# Reading mutations in a minibinder against an AsnC family regulator

The target is an AsnC family transcriptional regulator from Rhodobacterales, or possibly one domain of it.

Target sequence: MRCVFVQFRCMPGKTYEVADAIYDREVVSELYSTSGDYDLIAKVYVPADQDVGRFLSENLFDIPGIQRTLTTMTFKAF

Starting binder: SNVSVEKIKEEGEEALENGASLEELLQLLVEALEAEGATITPTRALQIFMKIARGKSEDDPEELEEAFDAAVEEVMNQ

The predicted pose of the binder on its target:
Amino acid sequence: MRCVFVQFRCMPGKTYEVADAIYDREVVSELYSTSGDYDLIAKVYVPADQDVGRFLSENLFDIPGIQRTLTTMTFKAF
Amino acid sequence: SNVSVEKIKEEGEEALENGASLEELLQLLVEALEAEGATITPTRALQIFMKIARGKSEDDPEELEEAFDAAVEEVMNQ
């Protein structure tokens, strides 16, 4: 398993709907609303045998109401 | 078999005693599936674990053990 963080900017008025859909995809352990340029941050697990970009596109990025995403790859947990 | 299930649960308990993270438990679950020749995919095992762990703390080893044991039962008794 690999852990990545994904930030989502949502269409106005769609943040809660997007958050519910993200959580229901069952690939996220933590999901928070955030201040700043993005509305949500998710802690996402990706199976080690899969391409991260493809996994995110197939499982998360097809959700209606997402305007923009930013994926942060991780290397070491302290 | 029930023997395999109990052995995998014991491995999860031992890993948690040694400070295993949620990510390490997910990896253990996937490895157990592969060793048993299960047809379930790593993505599906991840989703099963996340569904069972919904609302539990990643920092609480007792909650993680409960989620892990239930996930082993779900996956291995398919």

Every structure and change in binding described here is predicted, and none is measured.

## Mutant 1

Q: What does P42->W + E58->N do to the starting binder, our first baseline?

A: Computed binding goes down sharply. In the baseline, P42 rests against the target's P47, and E58 lies near the target's like-charged E30. The mutant has no reliable predicted placement. A bulky tryptophan may cost more than removing the repulsion gains, but the two effects cannot be separated.

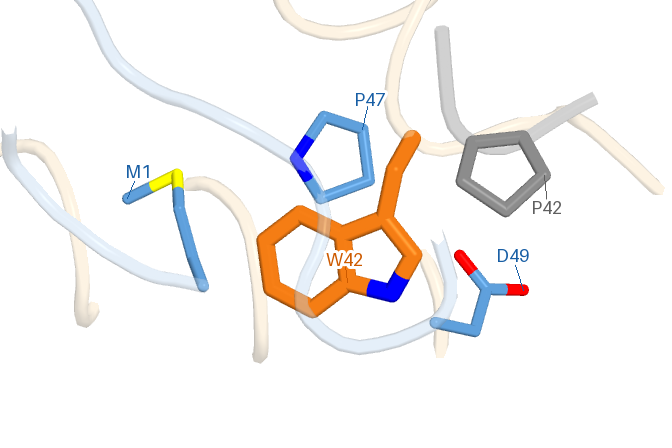
P42->W beside target residues M1, P47 and D49, with the old side chain gray, the new one orange and the target's residues blue. Here and below, any dashes link polar atoms that lie close in one sampled model; some don't hold up in repeat predictions, and the text doesn't count them.

## Mutant 2

Q: How does M50->K, in the binder's third helix, fare?

A: It is strongly disfavored by the calculation. M50 lies against the target's E26, S29 and Y45, and with lysine the complex becomes uncertain. Although a positive charge near a glutamate looks attractive, this spot probably suits an uncharged chain that can pack away from water.

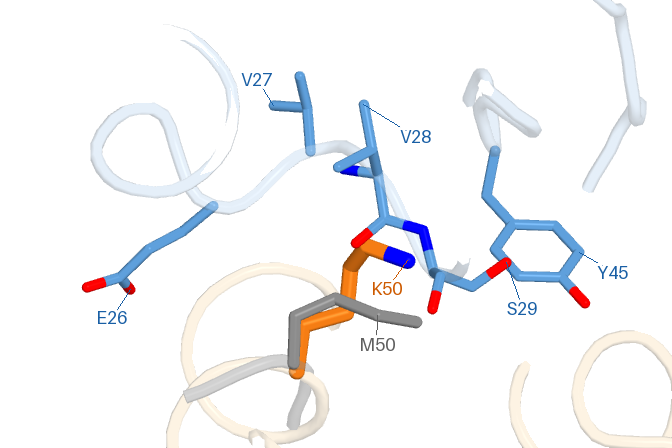
M50->K with target residues E26, V27, V28, S29 and Y45.

## Mutant 3

Q: What follows from L26->K in the binder's second helix?

A: Computed binding drops steeply. Leucine covers the target's M1 and Y45, whereas the lysine mutant cannot be placed with confidence. Methionine and a tyrosine ring offer a largely nonpolar surface, likely a poor partner for a charged group.

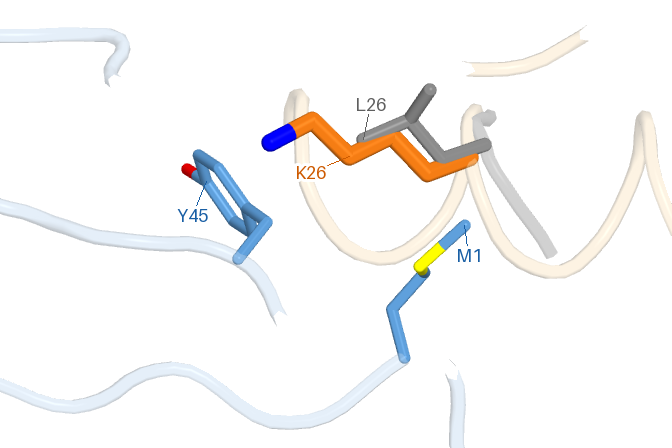
L26->K laid onto the baseline's pose, with target residues M1 and Y45.

## Mutant 4

Q: Q47->S swaps one polar side chain for another in the binder's third helix. What is the result?

A: The calculation disfavors it heavily. Q47 hydrogen bonds to the backbone of the target's R25 and leans on the neighboring E26. No dependable complex emerges with serine, which is presumably too short to reach that backbone.

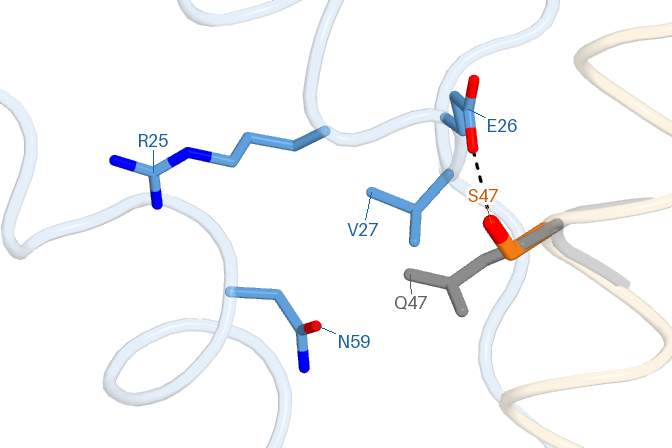
Q47->S near target residues R25, E26, V27 and N59.

## Mutant 5

Q: What happens with T43->Y + M50->N, both in the binder's third helix?

A: Computed binding falls far below the baseline. T43 hydrogen bonds to the target's Q50 and touches its F55, while M50 meets the target's E26, S29 and Y45. The mutant's placement is uncertain. Crowding by tyrosine, lost packing with the shorter, polar asparagine, or both could be responsible.

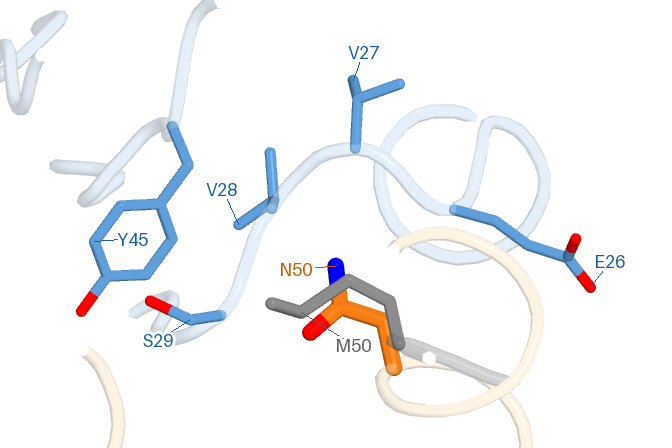
M50->N among target residues E26, V27, V28, S29 and Y45.

## Mutant 6

Q: How does L22->V, in the binder's second helix, compare with the baseline?

A: Computed binding is essentially unchanged. Leucine and valine both sit against the target's Y45, so the smaller hydrophobic side chain seems sufficient here. The starting design remains the baseline.

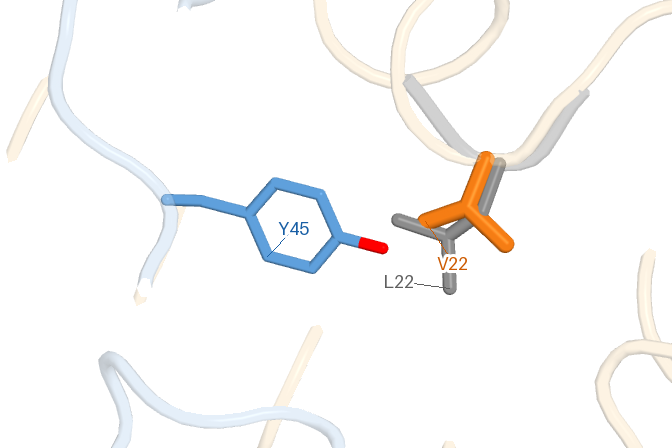
L22->V beside the target's Y45.

## Mutant 7

Q: What does K51->R do in the binder's third helix?

A: The calculation favors it, and this mutant becomes the baseline. Both side chains lie against the target's E26, so the contacts alone do not explain the gain. Arginine's broad guanidinium group may be a better partner for that carboxylate than lysine's amine.

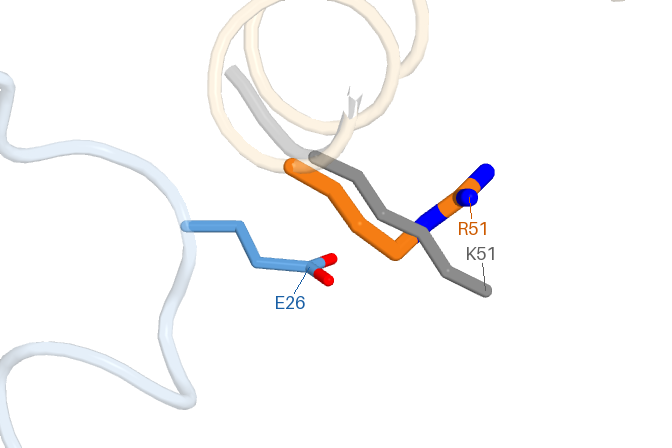
K51->R beside the target's E26.

## Mutant 8

Q: With R51 carried forward, what comes of Q47->W in the binder?

A: There is a large fall in computed binding. Glutamine bonds to the backbone of the target's R25 and contacts its E26, but tryptophan yields no trustworthy arrangement. Since both a smaller and a larger residue do poorly, the position appears to depend on glutamine's particular reach and amide group.

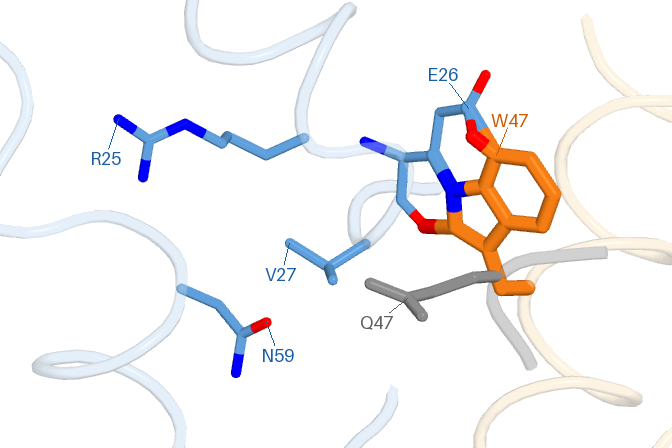
Q47->W with target residues R25, E26, V27 and N59.

## Mutant 9

Q: Where does T43->M + Q47->Y leave the binder?

A: It is strongly disfavored by the calculation. The baseline residues hydrogen bond to the target's Q50 and R25 backbone, respectively, and the mutant's contacts cannot be read reliably. Losing Q47 is a plausible cause, given the single mutations there, though methionine may contribute too.

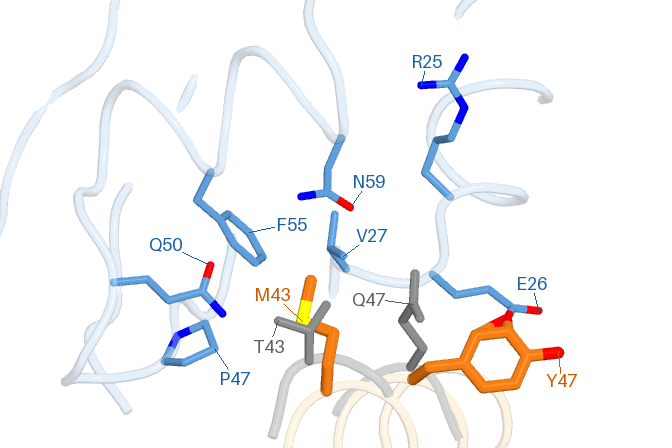
T43->M + Q47->Y with target residues R25, E26, V27, P47, Q50, F55 and N59.

## Mutant 10

Q: What is the effect of E23->G in the binder's second helix?

A: Computed binding goes up, and G23 joins R51 in the baseline. Glutamate presses against the target's Y45, whereas glycine only grazes that residue and the target's M1. The binder's L46 also loses its contact with that methionine. Reduced contact does not explain a gain, but a carboxylate may be unwelcome on this largely nonpolar patch.

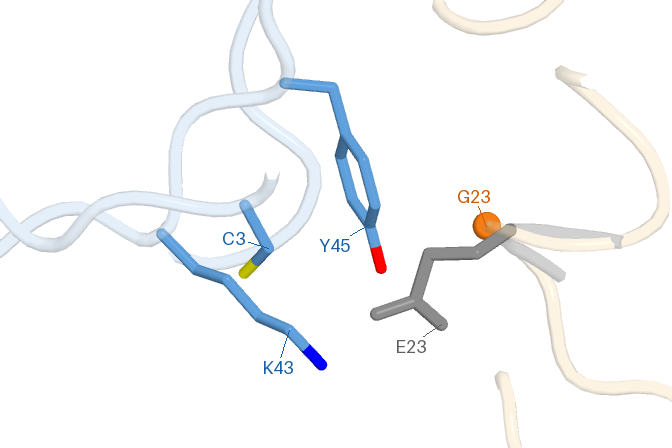
E23->G near target residues C3, K43 and Y45.

## Mutant 11

Q: At the same binder position, how does G23->W fare?

A: The calculation disfavors it. Where glycine hardly reaches the target, tryptophan hydrogen bonds to the backbone of the target's M1 and spreads over its R2, C3 and Y45. These added contacts do not account for the result; perhaps fitting so large a ring strains the surrounding interface.

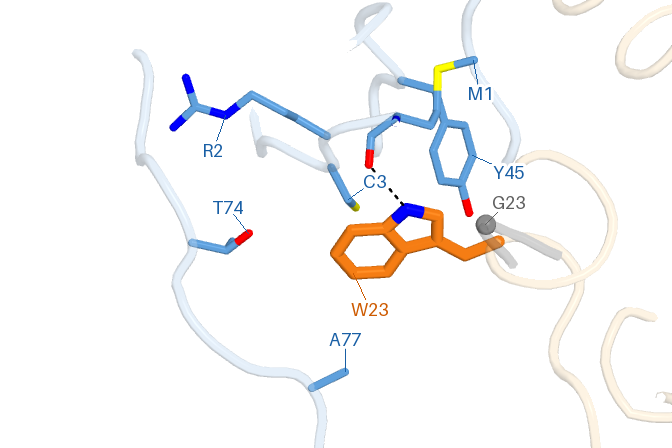
G23->W with target residues M1, R2, C3, Y45, T74 and A77.

## Mutant 12

Q: What happens with R54->L, in the loop after the binder's third helix?

A: Computed binding goes down. Arginine lies against the target's Y23 and forms a salt bridge with its D24. Leucine keeps the tyrosine contact but has no charge to offer the aspartate, which suggests that the salt bridge matters.

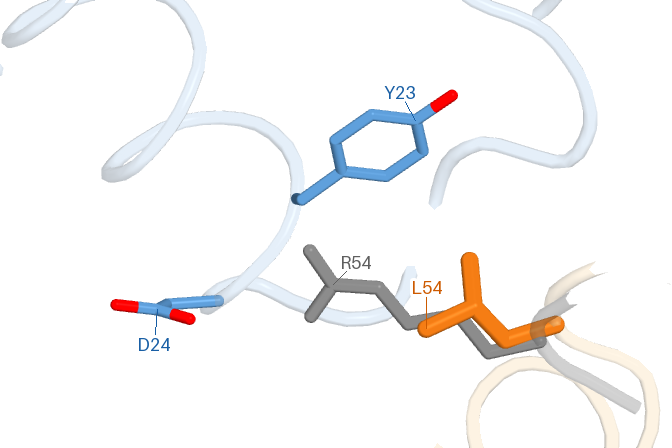
R54->L beside target residues Y23 and D24.

## Mutant 13

Q: How does the binder respond to G23->S + T43->Q?

A: The pair is favored by the calculation, and both mutations enter the baseline. Serine, like glycine, only brushes the target's M1 and Y45, and now its C3 as well. Q43 keeps threonine's contact with the target's F55 but hydrogen bonds to the target's N59 instead of Q50. Elsewhere, the binder's E58 gains a hydrogen bond to the target's Y45. Glutamine's longer reach may help, and both new residues generally suit a helix better than those they replace, but neither can be credited alone.

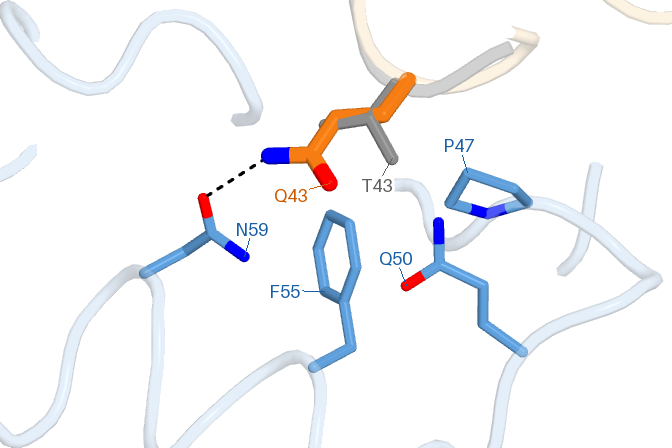
T43->Q with target residues P47, Q50, F55 and N59.

## Mutant 14

Q: What does R51->Y do in the binder's third helix?

A: Computed binding goes down a long way. In the current baseline, R51 both rests on the target's E26 and forms a salt bridge with it. Tyrosine preserves only the packing, so the positive charge is probably what this position contributes most.

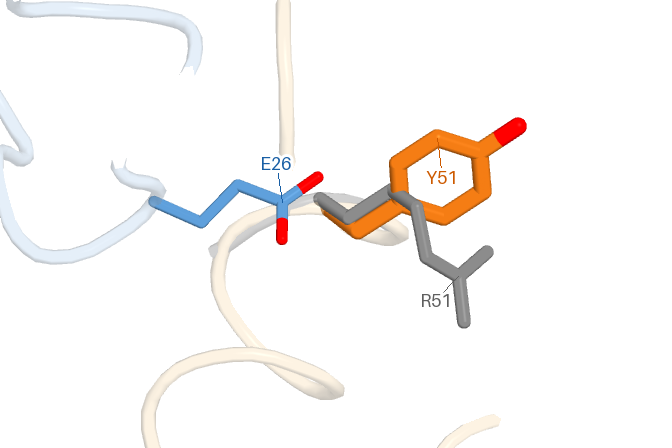
R51->Y beside the target's E26.

## Mutant 15

Q: What is the outcome of P42->I + R54->V in the binder?

A: The calculation disfavors it by a wide margin. P42 meets the target's P47, and R54 engages its Y23 and D24, but the mutant settles into no convincing complex. Valine cannot form the salt bridge, and replacing proline may alter the start of the helix. Their shares of the loss are unknown.

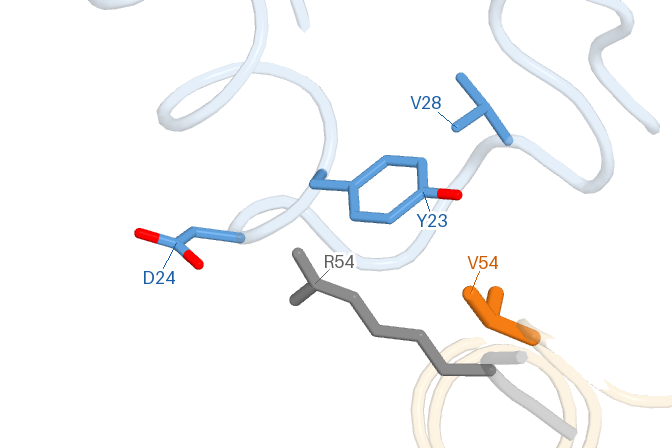
R54->V near target residues Y23, D24 and V28.

## Mutant 16

Q: How does L22->T + S23->E, in the binder's second helix, turn out?

A: Computed binding declines, so the baseline stands. Threonine retains leucine's contact with the target's Y45, and glutamate sits against the target's M1, C3 and Y45, which serine only skims. The loss fits the earlier benefit of removing glutamate here, although the more polar threonine could also be responsible.

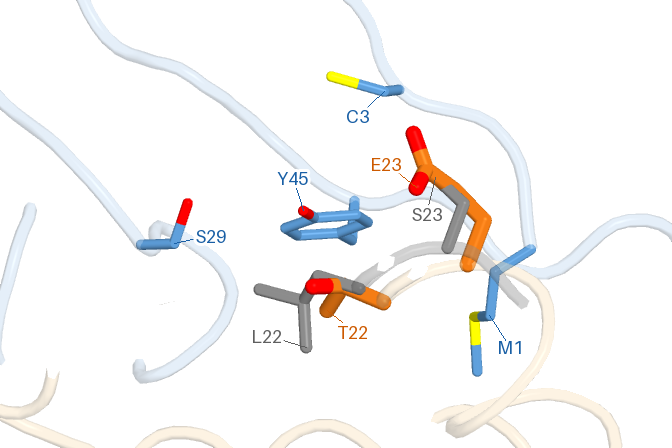
L22->T + S23->E with target residues M1, C3, S29 and Y45.

## What the target asks of a binder

The best design overall is mutant 13, which differs from the start by E23->S + T43->Q + K51->R. Its computed binding is far above that of the start, and its interface is predicted with confidence.

Final binder: SNVSVEKIKEEGEEALENGASLSELLQLLVEALEAEGATITPQRALQIFMRIARGKSEDDPEELEEAFDAAVEEVMNQ

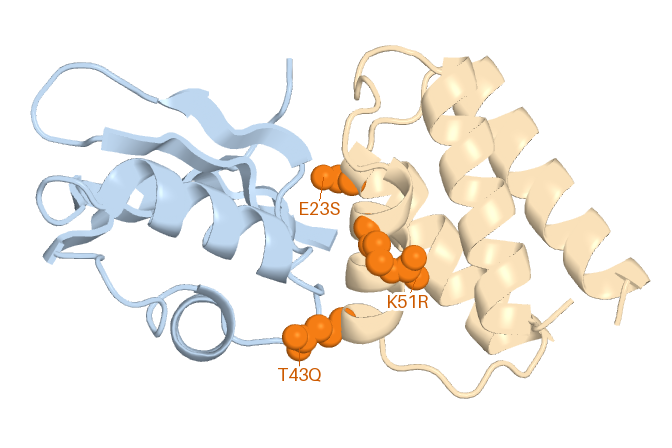
The whole final complex, with the target pale blue, the binder pale orange and the side chains that differ from the start as orange spheres.

The predictions favor a hydrophobic center, with the binder's L22, L26, L46 and M50 gathered around the target's Y45, M1 and V27. Valine is tolerated at binder position 22, but lysine at 26 or 50 is strongly disfavored. Binder position 23 does best small and uncharged, as glycine or serine.

Around that center, the favored design uses glutamines for hydrogen bonds: Q27 to the target's M1 backbone, Q43 to its N59 and Q47 to its R25 backbone. The binder's R51 and R54 pair with the target's acidic E26 and D24, respectively. Its E58 bonds to the target's S29, Y45 and K43 despite lying near the target's E30, and its P42 rests on the target's P47, though neither P42 nor E58 is varied alone.

The calculations argue against putting charge on the nonpolar patch, exchanging the binder's Q47 for serine or an aromatic ring, giving up either arginine's salt bridge, or adding bulk at binder position 23 merely to make more contact.